The target was the tRNA-acetylating toxin from Mycobacterium tuberculosis.

Target sequence: MSGYSAPRRISDADDVTSFSSGEPSLDDYLRKRALANHVQGGSRCFVTCRDGRVVGFYALASGSVAHADAPGRVRRNMPDPVPVILLSRLAVDRKEQGRGLGSHLLRDAIGRCVQAADSIGLRAILVHALHDEARAFYVHFDFEISPTDPLHLMLLMKDARALIGD

Starting minibinder sequence: MKSFAEKVFEFAEENIDASIEVQKYVLKEVAKRYGMSDEMVEYFESLMGSSEKKRRLFYANLFAYATLQEIQ

Computed backbone of the complex, before any changes:
């Protein structure tokens, strides 16, 4: 991605002080919780930078989804509940929005999940969209909407591998 | 080559009888492998149980945790 650092794990050296996505909850997470949660091992936070400042990030966590809440393709031949990686947050600084950085971060997150996944222990990537516009963004990347919550979407790992193309 | 998470899943499937002792063993090995925090150990201990529902919940979340730790 031209002009941006490759996404990498957050560190205590990262400058997060000026980050402003337009969603205060995402800004507060990056400033107050992302590093600690990353170190604790309950989540992974990845950042991209421009001019030495964080301008985009996403966070991954682990979890599970009940069969009733998963699309049929996701739950088939899987235990109940289904183990998943949650893309819990994805945000781009307001000044950098509209340049494809959000899509780049999503592709990076999917690629890391594919690299790390074993075929039995990780079935899908789960996202909780904040609102309908965010849902449309994930649907564009072939995420399937949960049968029980219109803001919960899942991407089957098999489809994630196909999306990444390798 | 099978990942650590794949090995843990296979062991759990082969030993899916209702033993909490198997859950304790698996948690101990995962915790050792990844340097699990005390908070995370307490969380997984709270999921333990002998019922099929509790066993399934424990293993699903533990396998997802192990997978998360392999994300570089």
């Amino acid at each position: 991605m031209s002009g941006y650092s490759a996404p990498r794990r957050i560190s205590d050296a990262d400058d997060v002080t000026s980050f402003s996505s337009g969603e205060p909850s995402l800004d507060d997470y990056l400033r107050k919780r992302a590093l600690a949660n990353h170190v604790q091992g309950g989540s992974r936070c990845f950042v991209t930078c421009r001019d030495g400042r964080v301008v985009g990030f996403y966070a991954l966590a682990s979890g599970s989804v009940a069969h009733a809440d998963a699309p049929g393709r996701v739950r088939r031949n899987m235990p109940d509940p289904v183990p998943v990686i949650l893309l819990s947050r994805l945000a781009v600084d307001r000044k950098e929005q509209g340049r494809g950085l959000g899509s780049h971060l999503l592709r990076d997150a999917i690629g890391r999940c594919v690299q790390a996944a074993d075929s039995i222990g990780l079935r899908a990537i789960l996202v909780h969209a904040l609102h309908d516009e965010a849902r449309a963004f994930y649907v564009h990347f072939d995420f399937e909407i949960s049968p029980t919550d219109p803001l919960h979407l899942m991407l089957l790992m098999k489809d994630a591998r196909a999306l990444i193309g390798d | 080559m099978k990942s650590f998470a794949e090995k843990v899943f296979e062991f759990a499937e082969e030993n899916i009888d209702a033993s909490i002792e198997v859950q304790k063993y698996v948690l101990k090995e995962v915790a050792k492998r990844y340097g699990m925090s005390d908070e995370m150990v307490e969380y997984f201990e709270s999921l333990m149980g002998s019922s099929e529902k509790k066993r399934r919940l424990f293993y699903a979340n533990l396998f997802a945790y192990a997978t998360l730790q392999e994300i570089q």

All structures and all changes in binding described here were computed, and none was checked by experiment.

Step 1 made the mutations F9L and R56F in the starting binder. F9, in helix 1, had packed against target I120, while R56, in helix 4, had grazed target P79, D80 and P81. The pair was predicted to diminish binding, and the starting design remained the parent. The variant had no reliable placement on the target, so its contacts could not be read. A smaller side chain beside I120 or the loss of a positive charge near D80 may have been responsible.

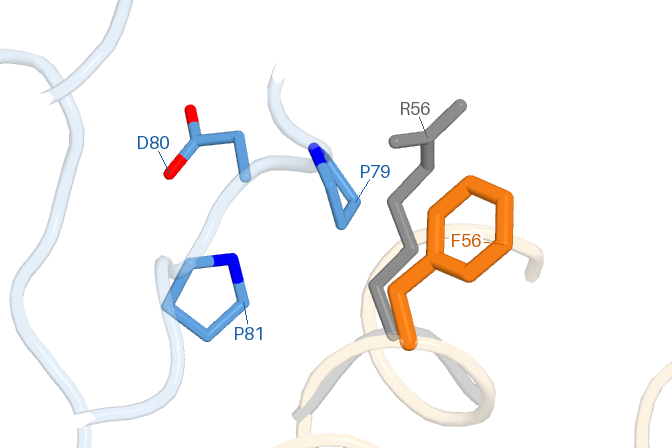
R56F beside target P79, D80 and P81, with the old side chain in gray, the new one in orange and target residues in blue. Only one of the repeated predictions is pictured each time, with dashes for its possible hydrogen bonds; the description keeps to bonds found in a majority of the models.

Step 2 combined E42K, S50N and A64S. Binder E42 and S50 had made no lasting contact with the target, and A64, in helix 4, had rested on target S62. This variant was a better predicted binder and became the parent. The new serine at 64 packed against target S62 and G63 and hydrogen-bonded to the backbone of G63 and V84. Binder S3 and S37 also gained hydrogen bonds to the backbone of target S119 and Q40, respectively. K42 and N50 stayed clear of the target, so A64S was the likeliest contributor, though it was not tested alone. A small hydroxyl suits the exposed backbone of a strand.

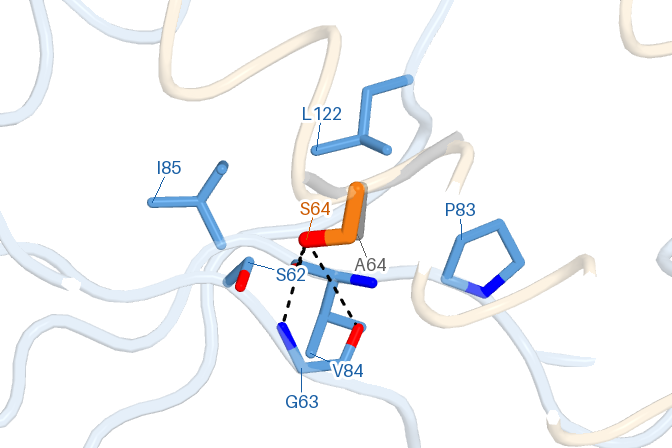
A64S among target S62, G63, P83, V84, I85 and L122.

Step 3 introduced F4Y, V22P and M40R. Of the old residues, only M40, in helix 3, had held a steady contact, lying against target Q40 and G42. Predicted binding diminished sharply, and the parent was kept. No dependable complex emerged. Putting a charge in place of a packed methionine was a plausible cause, but the other mutations could not be excluded.

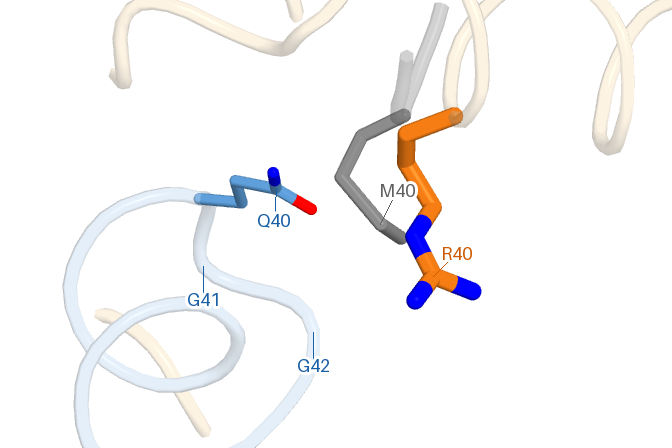
M40R near target Q40, G41 and G42.

Step 4 paired V22P with E29K, both in helix 2, where neither old residue had stable contact with the target. Predicted binding was essentially unchanged, and the mutations were not kept. Neither new residue engaged the target, although binder E6 picked up packing against target S119. This made V22P a less likely cause of the loss in step 3.

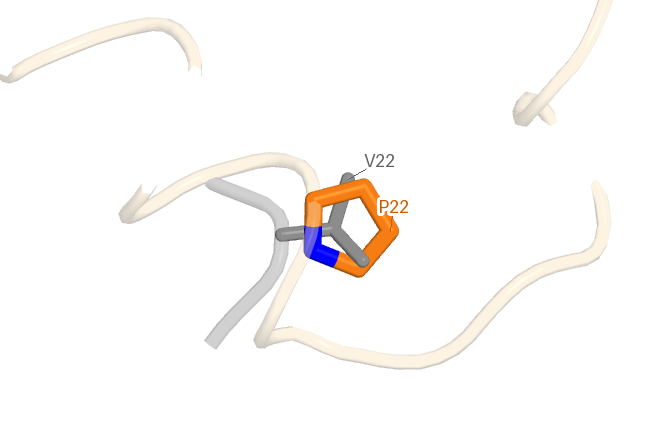
V22P, with no target residue near enough to be drawn.

Step 5 placed L57Y, S64I and L68V in helix 4. L57 had only brushed target S64 and P81, and binder S64 had hydrogen-bonded to the backbone of target G63 and V84. L68 had nestled among target G42, S43, R44, L60, A61, S62 and I85, with its backbone bonded to R44. The result was a much poorer predicted binder and was dropped. It could not be positioned with confidence. Isoleucine would have added bulk and removed the hydroxyl at 64, while valine may have been too short for the pocket at 68. Both are also β-branched, which helices tend to disfavor.

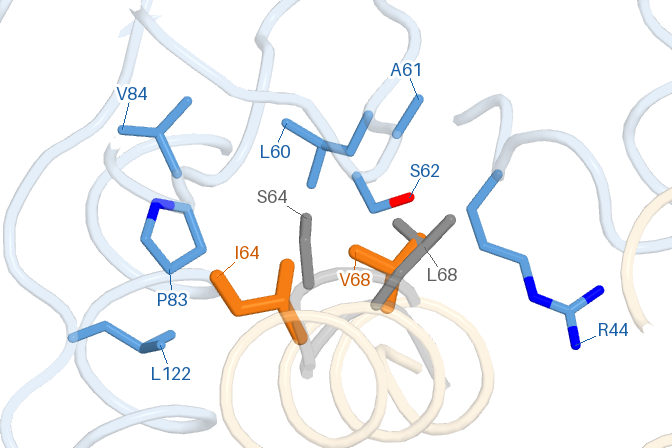
L68V and S64I with target R44, L60, A61, S62, P83, V84 and L122.

Step 6 tried M40R with M48P. M40 had packed against target Q40 and G42, whereas M48, in a loop, had no regular target partner. These mutations were predicted to diminish binding greatly, so the parent stood. R40 only skimmed target G42, and P48 made no steady contact. Binder S37 lost its hold on target Q40, and binder S3 its bond to target S119. A second large loss involving M40R suggested that methionine suited this spot better, although the proline could also have distorted its loop.

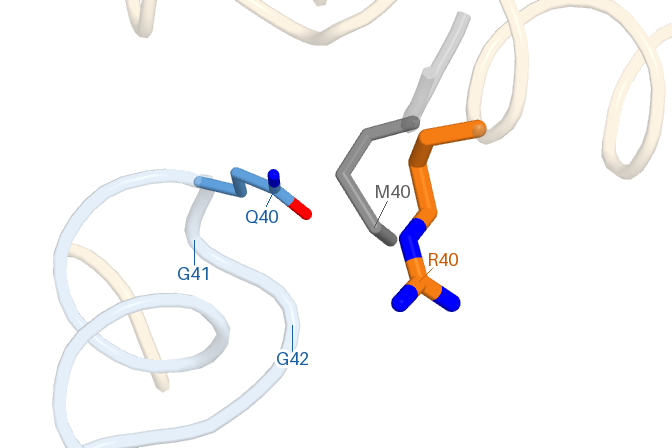
M40R alongside target Q40, G41 and G42.

Step 7 brought together A18G and T67V. A18 had sat in a loop without engaging the target, and T67, in helix 4, had packed against target I85, I120 and L122. The pair was predicted to boost binding and was carried into the new parent. V67 kept the same partners, and G18 remained off the interface. Binder E39 gained a hydrogen bond to target Q40, while binder S64 gave up its bond to target V84 and its packing on G63. Valine has threonine's shape with a methyl in place of the hydroxyl, which probably suited these hydrophobic neighbors, though A18G may have contributed.

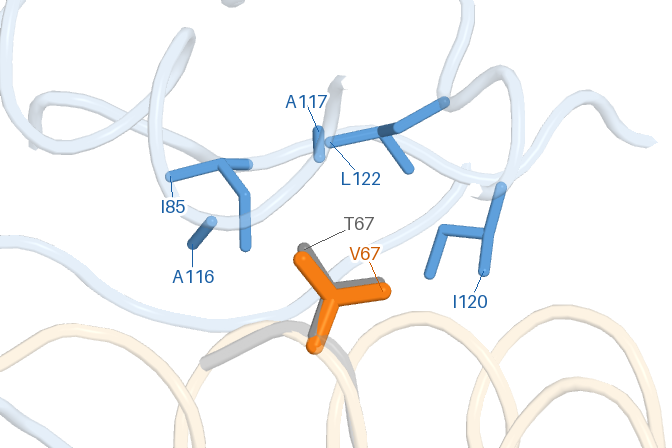
T67V facing target I85, A116, A117, I120 and L122.

Step 8 made N61F and S64A in helix 4. Binder N61 had hydrogen-bonded to target S64, and binder S64 to the backbone of target G63. Predicted binding fell steeply, and both mutations were discarded. F61 lay against target G63 and S64, and A64 against target S62, but neither side chain could form a hydrogen bond. Binder A60 also slipped off target P81, and L68 off target S62. Nonpolar packing seemed a poor substitute for polar contacts along this strand.

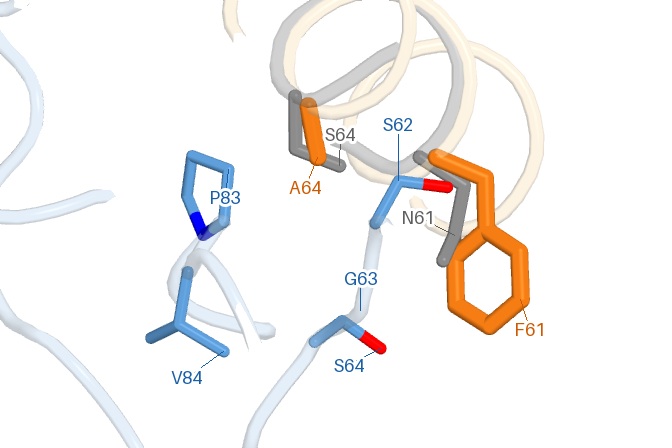
S64A and N61F along target S62, G63, S64, P83 and V84.

Step 9 tested E6H and E70R. E6, in helix 1, had leaned on target I120, and E70, in helix 4, had lightly touched target A116. The variant was neither a better nor a poorer predicted binder, and the parent was retained. H6 merely grazed target S119, while R70 packed against target A116 and hydrogen-bonded to its backbone. Binder Q72 lost a backbone bond to target R9. The gains and losses may have cancelled, or these contacts may have mattered little.

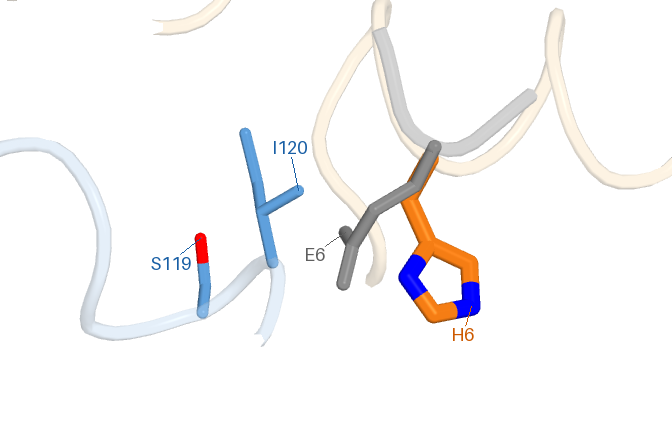
E6H next to target S119 and I120.

Step 10 combined E6W with L57V. E6 had packed against target I120, and L57 had been in faint contact with target S64 and P81. Binding was predicted to stay about the same, so neither mutation was adopted. W6 hardly reached target S119 and I120, V57 settled against target P81, and binder Q72 again lost its bond to target R9. With neither histidine nor tryptophan packing well there, position 6 appeared to offer no pocket for a ring.

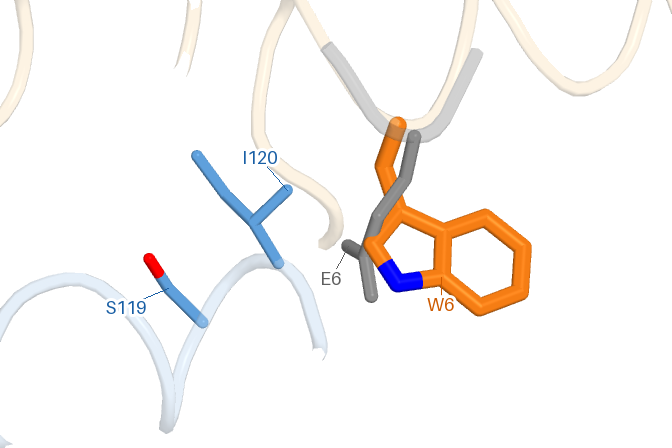
E6W next to target S119 and I120.

Step 11 introduced A60Y and Q69E in helix 4. A60 had fitted against target P81 and P83, and Q69 had hydrogen-bonded to target R44 and the backbone of G41. This was a poorer predicted binder, and the parent stayed. Y60 packed against target P79 instead, suggesting that the ring did not fit where the methyl had. E69 formed a salt bridge with target R44 but lacked the bond to G41, and binder E39 lost its bond to target Q40. The salt bridge and new packing by binder Y65 and L68 on target G42 apparently did not compensate.

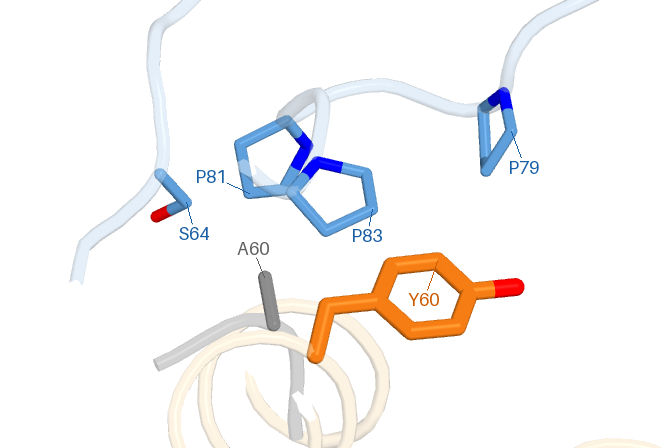
A60Y near target S64, P79, P81 and P83.

Step 12 applied M40E, S64A and V67A. M40 had rested on target G42, binder S64 had bonded to the backbone of target G63, and V67 had packed against target I85, I120 and L122. Together they were predicted to diminish binding and were set aside. E40 only brushed target Q40 and G41, and binder S37 and E39 lost their bonds to target Q40. A64 packed against target S62, G63 and P83 without a hydrogen bond, and A67 no longer reached target I85. Each mutation removed an interaction, so the loss could not be assigned to one.

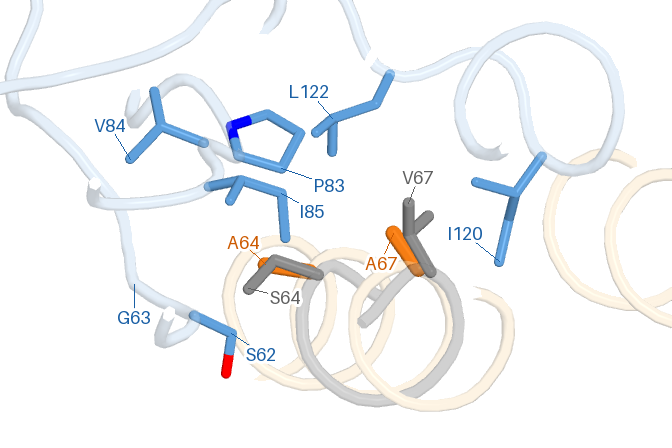
S64A and V67A with target S62, G63, P83, V84, I85, I120 and L122.

Step 13 made A60I, Y65F and I71L. A60 had sat against target P81 and P83, and Y65 had grazed target G41 and S62. I71, just past helix 4, had packed among target F46, L60, R112, C113 and A116. A far poorer predicted binder resulted, leaving the parent in place. No credible binding arrangement was found. As in step 11, extra bulk at 60 was a suspect, and leucine's different branching may also have fitted the pocket at 71 badly.

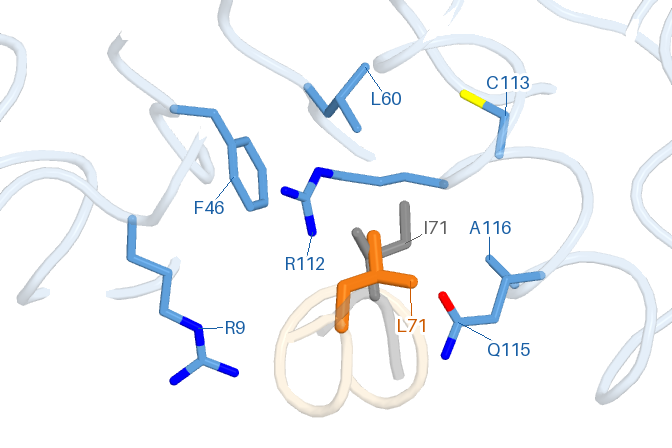
I71L among target R9, F46, L60, R112, C113, Q115 and A116.

Step 14 paired S19G with F63Q. S19, in a loop, had made no persistent target contact, and F63, in helix 4, had packed against target P83 and I120. The mutations were predicted to boost binding, and the variant became the parent. Q63 still packed against target I120 and now hydrogen-bonded to its backbone, while G19 stayed off the target. Binder R56, L68 and E70 gained packing on target P79, G42 and A116, respectively, and binder E6 lost contact with I120. Glutamine may have suited this loop by supplying both packing and a polar tip, but its effect was not separated from that of S19G.

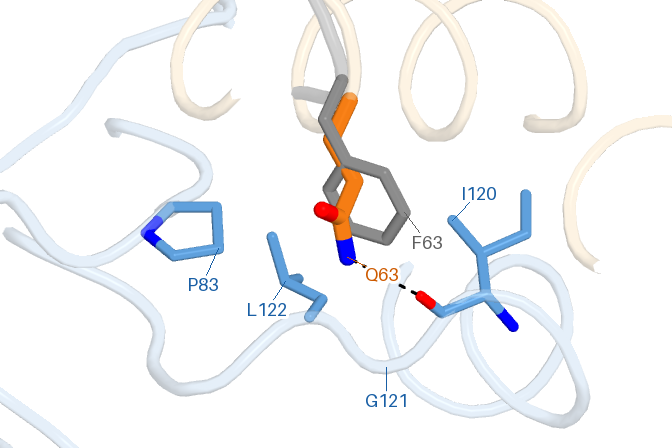
F63Q beside target P83, I120, G121 and L122.

Step 15 introduced Y65T, Q69P and Q72W. Y65 had lightly touched target G41 and S62, Q69 had bonded to the backbone of target G41, and the terminal Q72 had skimmed target R9, F46 and R112. Binding was predicted to diminish severely, and the parent was kept. The variant's position on the target was too uncertain to interpret. Proline at 69 would have removed the amide side chain and probably disrupted helix 4 between L68 and I71, though the other mutations may have added to the loss.

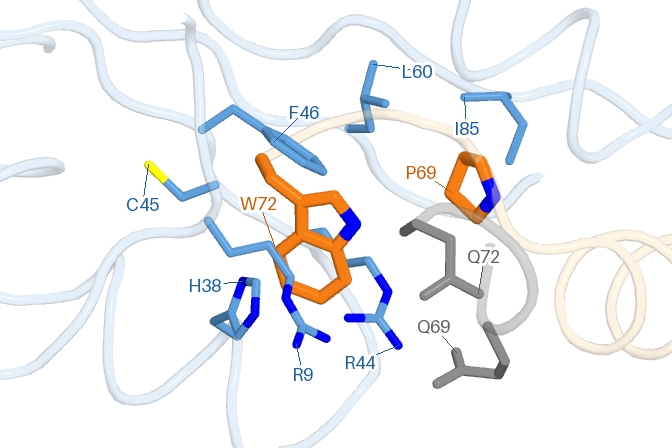
Q72W and Q69P, with the variant overlaid on the earlier design's pose, near target R9, H38, R44, C45, F46, L60 and I85.

Step 16 made V22P and E29K in the current parent, where both old residues in helix 2 still lacked steady target contacts. This time the pair was predicted to boost binding, and it was kept. P22 and K29 themselves remained off the interface, but helix 1 packed differently. Binder F9 gained contact with target P83 and L122, and binder E6 moved from target S119 to I120. Binder A5 lost target I120, and R56 lost target P79. Any benefit was presumably indirect, and the contacts did not explain why the same pair had been neutral in step 4.

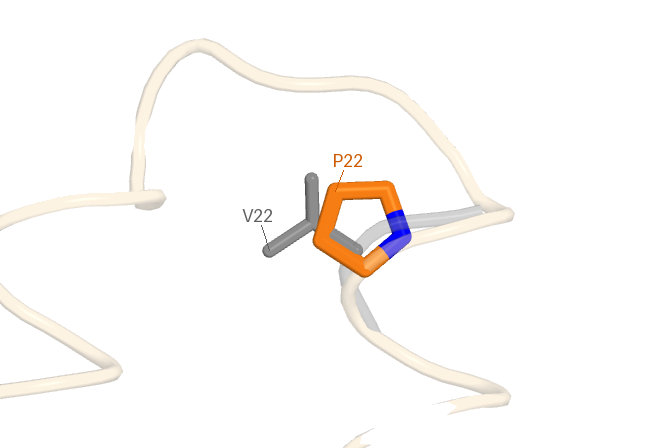
V22P, with no target residue within drawing distance.

The best design came from step 16 and carried A18G, S19G, V22P, E29K, E42K, S50N, F63Q, A64S and T67V. It was a far better predicted binder than the starting design, with a confidently modelled interface.

Final sequence: MKSFAEKVFEFAEENIDGGIEPQKYVLKKVAKRYGMSDEMVKYFESLMGNSEKKRRLFYANLQSYAVLQEIQ

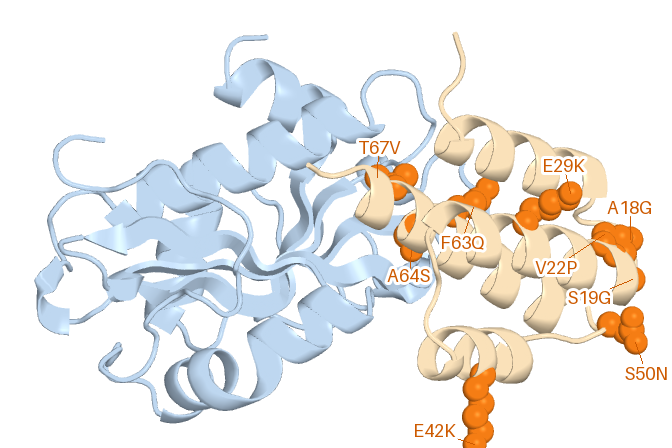
The whole final complex, with the target in pale blue, the binder in pale orange and side chains that differ from the start as orange spheres.

The predictions favored an interface carried by binder helix 4 and the residues just after it, supported by F9 against target P83, I120, G121 and L122. The hydrophobic anchors were L68 against target R44, L60, A61, S62 and I85, I71 against target F46, L60, R112 and C113, and a valine at 67 against target I85 and L122. Position 60 appeared to need a side chain as small as alanine beside target P81 and P83. Polar residues were favored where hydrogen bonds were available: asparagine at 61 for target S64, serine at 64 for the backbone of target G63, and glutamine at 69 for target G41 and R44. Glutamine at 63 came with a predicted gain, although it was not among the final design's main contacts.

Designs were poorer predicted binders when they carried bulk at 60, a charge in place of M40, nonpolar replacements for N61 or binder S64, glutamate or proline at 69, or smaller or reshaped anchors at 9, 67, 68 and 71. Every step changed several residues at once, so these preferences remained inferences, best supported where they recurred, at binder positions 40, 60, 64 and 69.